User: The target is translation initiation factor IF-3 from Pseudomonadota: MPNAEPPVCKIIDLGKLKYQSRKKASETRRKQKTFEVKEIKIRPNIDTHDYTVKMRAVARFLDEGDKVRITLRFRGREMAHQDLGMKLLEHVKRDSANIAKIESEPKLEGRQMMMILAPR

The starting minibinder is: SLRLVIVEREVELADGARAIGRVEVETNDPELARRVVEVAREVIRQFRIGMPITIAYAEIEVGGRRYSLKIYVFTFQGKVLAAVEIEEL

Predicted complex (target, then binder):
């Protein structure tokens, strides 16, 4: 038997290891569920609470095996801040890298930016 | 209709960096909220700025009831954020 210390508590997991284990379970569950694409809308000037809510949802949908389309719409003078919108989507891309792969890179289409994340 | 509890205060991370750690949890049970915030802050202390989204799992007992916690940790604007989903076992 390996010489490992016994577990002390249930507060566990480096997210990567737990994600890989959950990914296996999600794949099994996916055989019994129709694949979906969930849409999450954000604004260029998103605040901390809204970011928290939206990113929790993104992570949950990906963990459940769904794709996520993230859209960012510019309104009025917000069009002058396209670089802020791109920076926000690049942050989301980096933030989600361990649980998602990029199906569609962030790109501007008219008055909105869009990206698609798929479960890794 | 659950209550949103937000605790936002400074924390020292695993690499010694100091950051604002923000925990958001939805529950109507104040004792459960305190315990969940305590757990989530311990998870934040293991985080380092620049890490991608981390999902941590914990089981706790509060008031004779057992709960499963799913804790999402990520960063935004220099803060380390933790959002918690709670399921009674």
């Amino acid at each position: 038997m390996p010489n490992a210390e016994p577990p002390v508590c249930k507060i566990i997991d480096l997210g990567k290891l737990k994600y890989q284990s959950r990914k296996k379970a999600s794949e099994t569950r996916r055989k019994q569920k129709t694949f979906e694409v969930k849409e999450i809308k954000i604004r260029p000037n998103i605040d901390t609470h809204d970011y928290t809510v939206k990113m929790r949802a993104v992570a949950r949908f990906l963990d459940e095996g769904d794709k996520v389309r993230i859209t960012l719409r510019f309104r009025g003078r917000e069009m002058a801040h396209q670089d802020l919108g791109m920076k926000l989507l690049e942050h989301v891309k980096r933030d989600s890298a361990n649980i998602a792969k990029i199906e569609s890179e962030p790109k501007l289409e008219g008055r909105q930016m869009m990206m698609i994340l798929a479960p890794r | 209709s659950l209550r949103l509890v937000i605790v936002e205060r400074e924390v020292e991370l695993a690499d010694g960096a100091r950051a604002i750690g923000r925990v958001e949890v939805e529950t109507n049970d104040p004792e459960l909220a305190r315990r969940v915030v305590e757990v989530a802050r311990e998870v934040i202390r293991q985080f380092r700025i620049g890490m991608p989204i981390t999902i941590a799992y914990a089981e706790i007992e509060v008031g004779g009831r057992r709960y499963s916690l799913k804790i999402y940790v990520f960063t935004f604007q220099g803060k380390v954020l933790a959002a918690v989903e709670i399921e009674e076992l």

Advisor: Every structure and binding outcome discussed here is a computational prediction, not a measurement.

User: Does the binder's Phe74Trp variant bind more tightly than the starting template?

Advisor: No, it is predicted to bind less tightly. The larger ring keeps phenylalanine's contacts with target Tyr51, Thr52 and Met55 and adds Arg56 and Asp95. Despite touching more, it may fit this patch less comfortably.

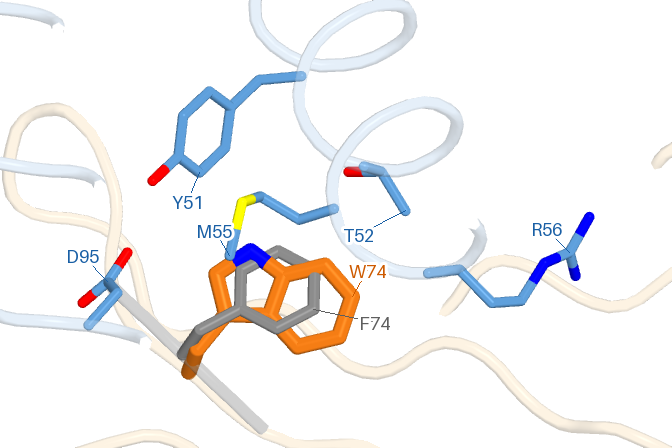
Phe74Trp, old side chain gray and new orange, with target Tyr51, Thr52, Met55, Arg56 and Asp95 in blue. These views use one predicted model apiece and draw its polar contacts as dashes; only those that persist from model to model count as bonds in the text.

User: Does Phe76Gln with Glu85Tyr weaken the interaction?

Advisor: Yes, predicted binding weakens greatly. In the template, Phe76 rests against target Ile46, Thr48 and Tyr51, and Glu85 forms a salt bridge with target Arg60. The variant cannot be placed reliably, and either mutation could be responsible.

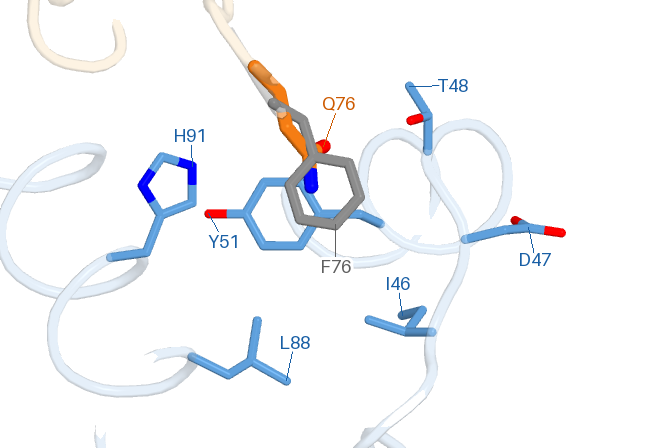
Phe76Gln with target Ile46, Thr48 and Tyr51.

User: Arg3Glu with Gln46Arg: keep or toss?

Advisor: Keep; predicted binding improves, making this the template. Binder position 3 has no stable contact either way, while the new Arg46 only grazes target Ile11. The binder shifts, but these contacts hardly explain the gain.

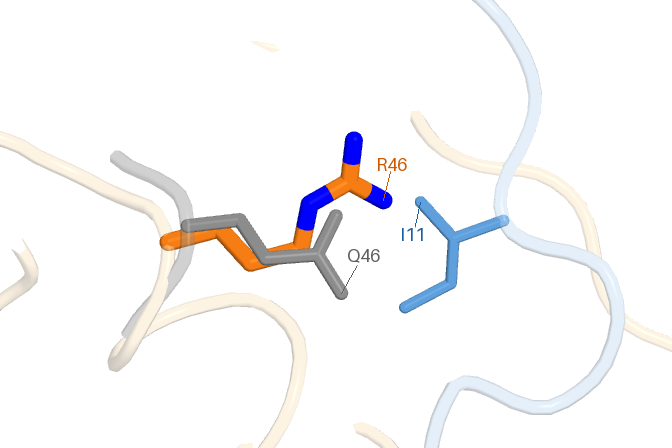
Gln46Arg with target Ile11.

User: Any binding benefit from Glu42Val with Glu85Tyr?

Advisor: None, it is a large predicted liability. Binder position 42 stays off the target. Tyrosine lies against target Arg56 and Arg60 but cannot replace glutamate's salt bridge to Arg60, a plausible cause of the loss.

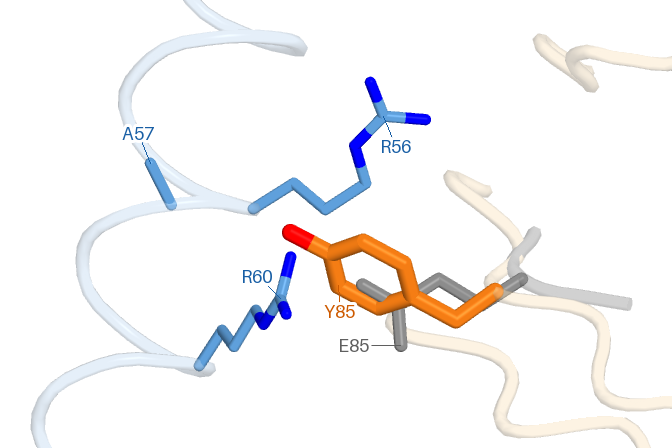
Glu85Tyr with target Arg56 and Arg60.

User: Does the variant with Thr54Ile, Lys70Pro and Phe74Leu bind more tightly than the template?

Advisor: No, far less tightly, by prediction. Proline removes the salt bridge to target Asp63 and may disrupt its own strand. Leucine retains target Tyr51 and Met55 but loses Thr52, and isoleucine merely brushes target Asn98. Their effects cannot be separated.

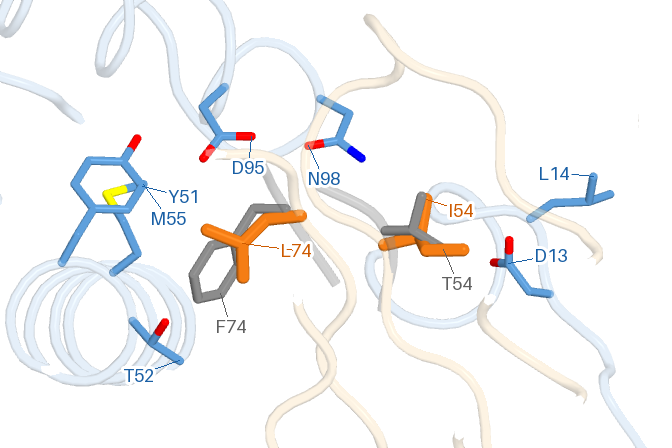
Phe74Leu and Thr54Ile with target Tyr51, Thr52, Met55 and Asn98.

User: Does Leu4Glu with Arg22Lys weaken the interaction?

Advisor: Yes, the modelled interaction weakens. Binder Leu4 sits against target His49, which glutamate scarcely reaches. Lysine replaces arginine's packing against target Thr48 with a hydrogen bond. Lost packing on these two strands may outweigh that bond.

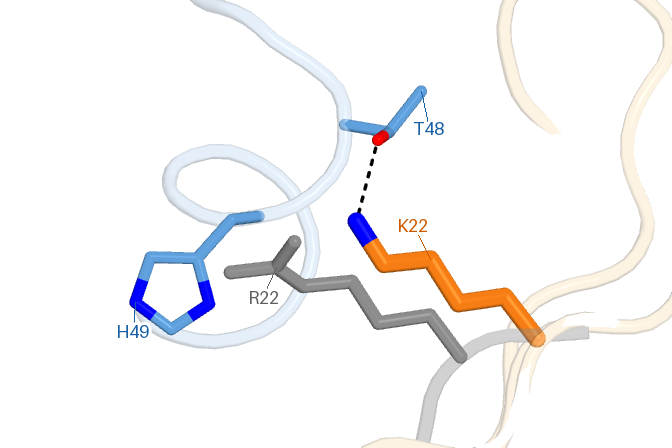
Arg22Lys with target Thr48 and His49.

User: Glu42Ile, Pro52Leu and Glu85Gln: keep or toss?

Advisor: Toss; predicted binding worsens. Binder position 42 remains out of contact, while the loop leucine adds target Asp95 and Ala97 to proline's contact with Asn98. Neutral glutamine loses the bridge to target Arg60 and packing against Arg56, again suggesting that the charge matters.

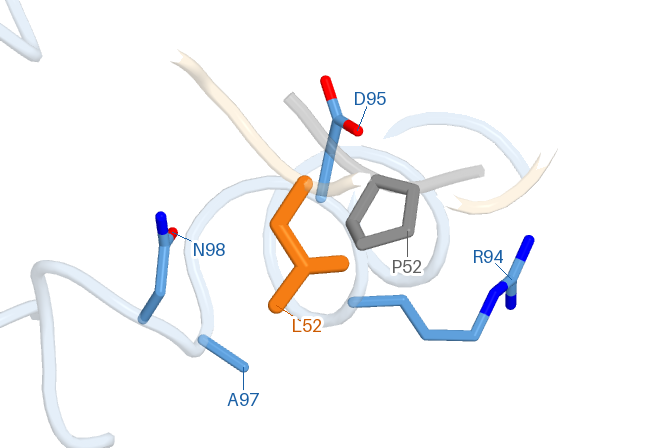
Pro52Leu with target Asp95, Ala97 and Asn98.

User: Any benefit from Arg34Glu, Phe47Arg and Tyr57Arg?

Advisor: Yes, a predicted benefit, and all three enter the template. Binder Tyr57 only skims target Ile11 and Lys18, whereas arginine pairs with the negative charge of target Asp63. Binder positions 34 and 47 make no lasting contact, but may contribute as the binder repositions.

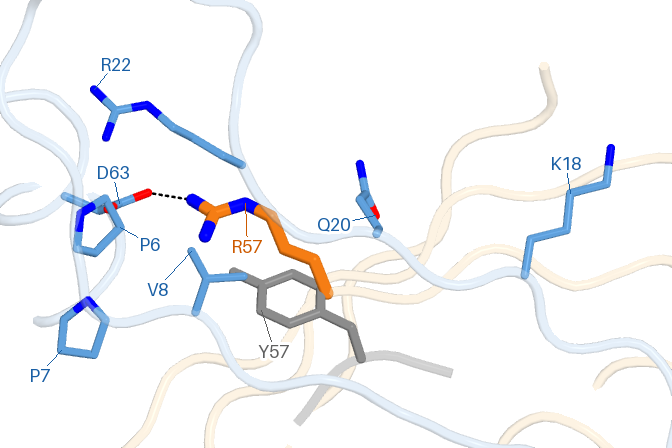
Tyr57Arg with target Lys18, Gln20 and Asp63.

User: Does the reversal, Arg57Tyr, bind more tightly than this template?

Advisor: No, about as tightly in the prediction, so arginine stays. Tyrosine trades the bridge to target Asp63 for a backbone hydrogen bond with target Ile12. That bridge alone therefore seems not to explain the previous gain.

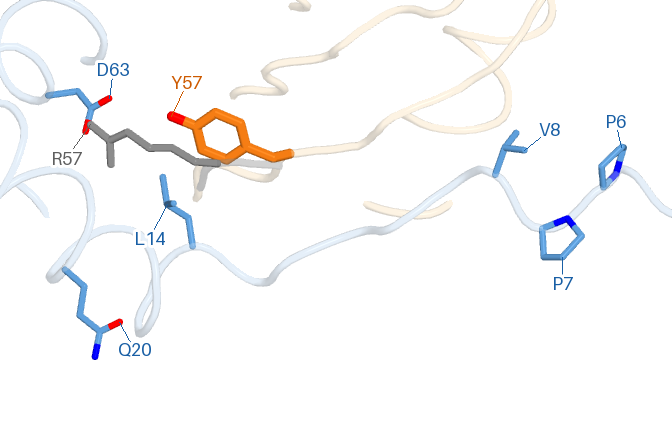
Arg57Tyr with target Leu14, Gln20 and Asp63.

User: Does Met51Glu weaken the interaction?

Advisor: No, predicted binding is essentially unaffected, and the template stands. Either loop residue only grazes target Asp95. Binder Val43 loses contact with target Ile11, apparently at little cost.

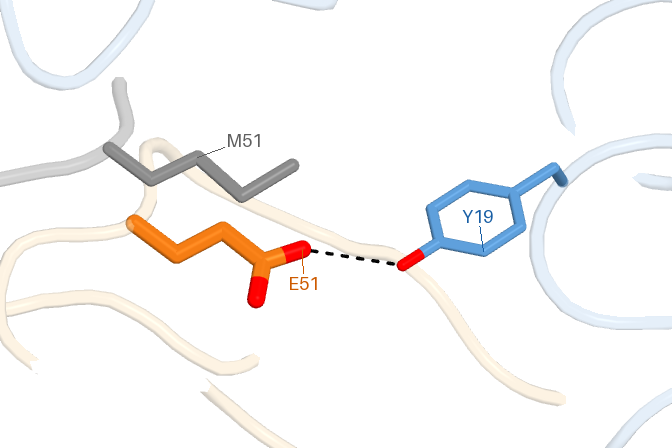
Met51Glu with target Tyr19.

User: Ala56Leu: keep or toss?

Advisor: Either; computed binding is about the same, so alanine stays. Alanine brushes target Ile11, while the longer leucine reaches Leu14. Elsewhere, binder Glu85 gains a bridge to target Arg56 as binder Lys70 loses its bridge to target Asp63, perhaps an even trade.

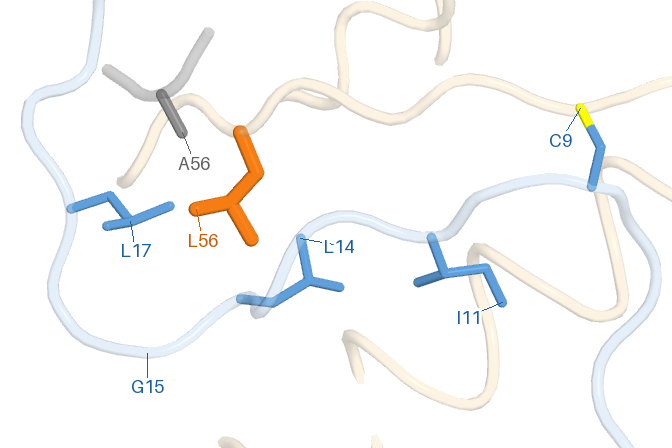
Ala56Leu with target Ile11 and Leu14.

User: Any benefit from Glu59Pro?

Advisor: No predicted benefit, no harm, and no change of template. Neither residue holds a target contact. Proline often disturbs strands, but this strand position seems to tolerate it.

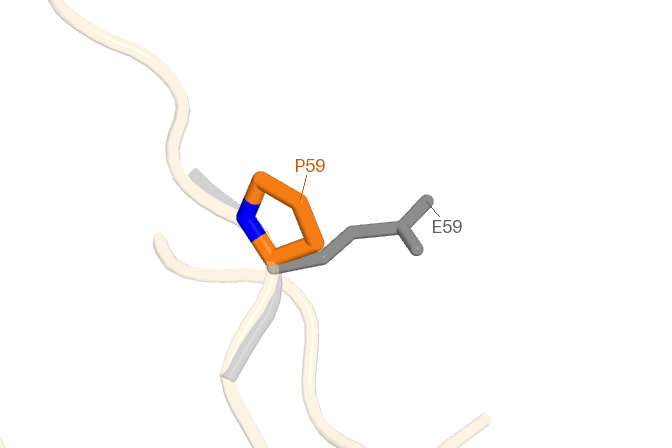
Glu59Pro, with the old binder overlaid on the new pose and no target residue near enough to draw.

User: Does the variant with Leu4Glu and Arg35Glu bind more tightly?

Advisor: No, it is predicted to bind far less tightly. Binder position 4 again loses its packing against target His49, while position 35 goes from no stable contact to grazing target Pro7. Both Leu4Glu variants suffer, suggesting leucine matters, though neither isolates it.

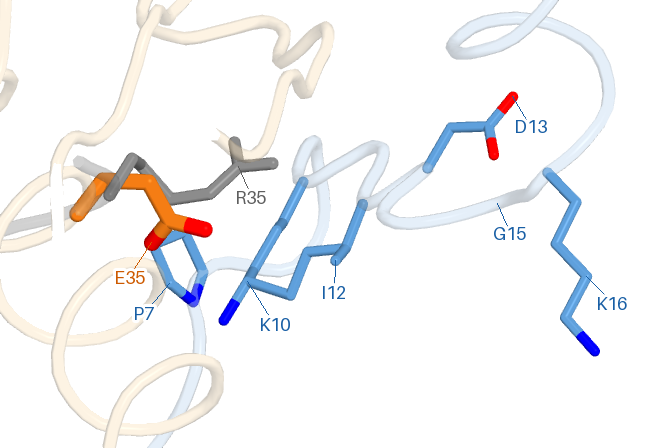
Arg35Glu with target Pro7, Lys10 and Lys16.

User: Does Gln77Met with Glu85Leu weaken the interaction?

Advisor: Yes, severely in the prediction. Binder position 77 skims target Thr48 either way. Leucine still meets target Arg56 but cannot pair with Arg60, and binder Arg22 and Leu81 lose target Thr48. Every variant lacking Glu85 does worse, which implicates its charge, although other mutations always accompany the change.

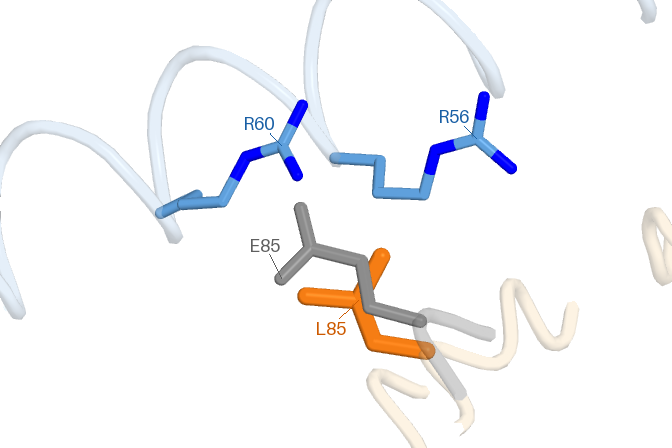
Glu85Leu with target Arg56 and Arg60.

User: Glu38Ala, Ile53Leu and Tyr72Met: keep or toss?

Advisor: Either; expected binding hardly changes, so the template stays. Binder position 38 is out of contact throughout. Leucine preserves isoleucine's backbone bonds to target Asp95 and Asn98 and packing against Ile99. Methionine keeps target Arg56 but exchanges Ala59 and Arg60 for Met55. Both replacements may supply comparable nonpolar packing.

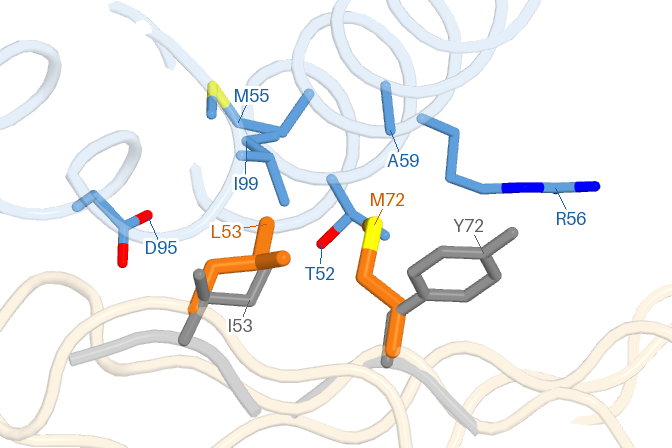
Ile53Leu and Tyr72Met with target Met55, Arg56, Asp95 and Ile99, the old binder overlaid on the new pose.

User: Any benefit from Pro52Gly?

Advisor: Yes, a predicted benefit, and it joins the template. Proline presses against target Asp95 and Asn98, which glycine hardly touches. However, the binder shifts: its Thr75 gains hydrogen bonds to target Asp95, and its Phe74 reaches target Arg56. A more flexible loop may let these residues settle closer.

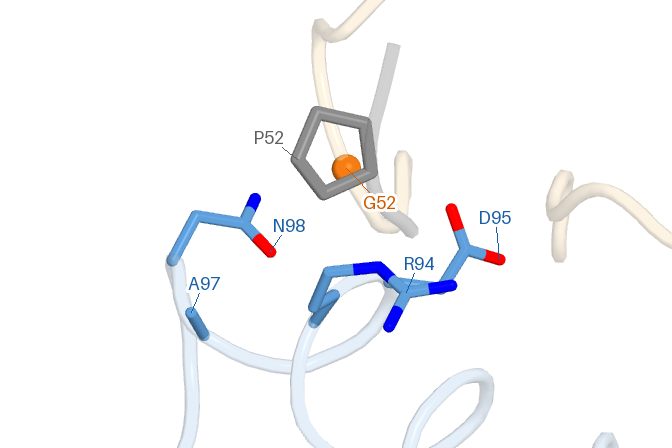
Pro52Gly with target Asp95 and Asn98.

User: Does the Ile53Asn variant bind more tightly than that template?

Advisor: No, less tightly, as modelled. Asparagine keeps the backbone bonds to target Asp95 and Asn98 and adds a hydrogen bond to Ser96, but loses Ala59. A polar amide probably suits the space between target Ala59 and Ile99 less well than a hydrocarbon does.

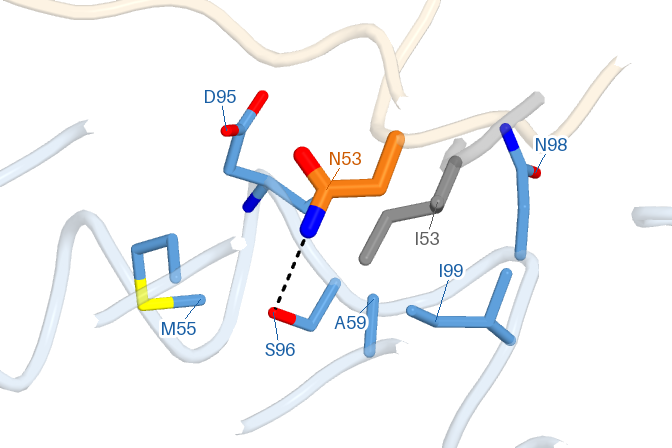
Ile53Asn with target Ala59, Asp95, Ser96 and Ile99.

User: Does Thr54Gln weaken the interaction?

Advisor: No, the predicted interaction is essentially unaffected, and threonine stays. It leans on target Tyr19, whereas glutamine finds no stable partner, so that contact appears dispensable.

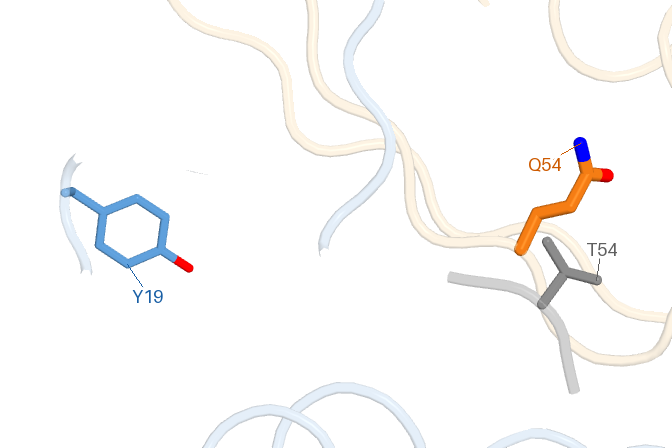
Thr54Gln with target Tyr19.

User: Leu81Asp: keep or toss?

Advisor: Toss; predicted binding worsens sharply. Leucine covers target Thr48, while aspartate meets Thr52 instead. Binder Leu4 and Arg22 lose their packing against target His49 and Thr48 respectively, and binder Glu24 loses its hydrogen bond to that histidine. A short, charged side chain seems to unsettle the whole patch.

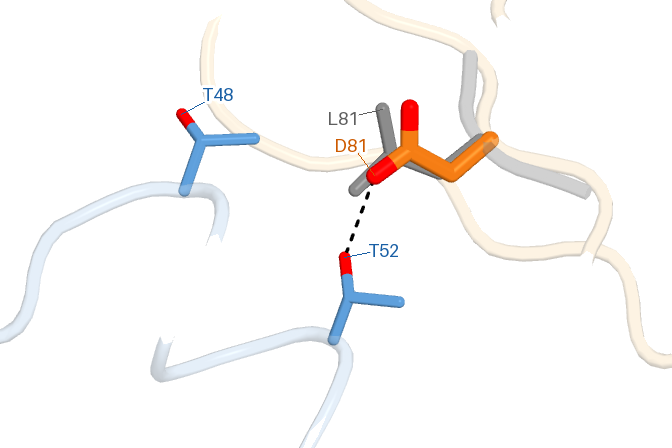
Leu81Asp with target Thr48 and Thr52, the old binder overlaid on the new pose.

User: Which design is best overall?

Advisor: The template carrying Arg3Glu, Arg34Glu, Gln46Arg, Phe47Arg, Pro52Gly and Tyr57Arg. It has a confidently modelled interface and is predicted to bind far better than the start.

Its sequence is: SLELVIVEREVELADGARAIGRVEVETNDPELAERVVEVAREVIRRRRIGMGITIARAEIEVGGRRYSLKIYVFTFQGKVLAAVEIEEL

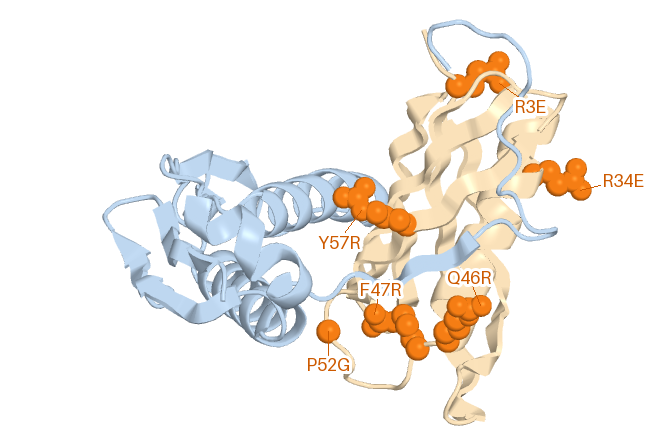
The final complex, target pale blue and binder pale orange, with side chains that differ from the start as orange spheres.

User: What does this target want from a binder?

Advisor: The predictions favor strands that lay nonpolar side chains along the target helix running from Thr48 to Asp63. Binder Leu81 covers target Thr48, binder Leu4 meets target His49, and binder Phe74 and Phe76 share target Tyr51. Complementary charges accompany this packing: binder Glu85 with target Arg60, and the apparently less essential binder Lys70 with target Asp63.

In the binder's loop, they favor glycine at 52 and a hydrophobic residue at 53, whose backbone bonds to target Asp95 and Asn98. In the final model, binder Ile55 and Arg57 also make backbone bonds to target Gln20 and Lys18.

Single mutations argue against aspartate at binder position 81, tryptophan at 74 and asparagine at 53. Combined mutations suggest, less directly, leaving Leu4, Phe76 and Glu85 intact and keeping proline out of position 70. An added contact does not by itself improve predicted binding.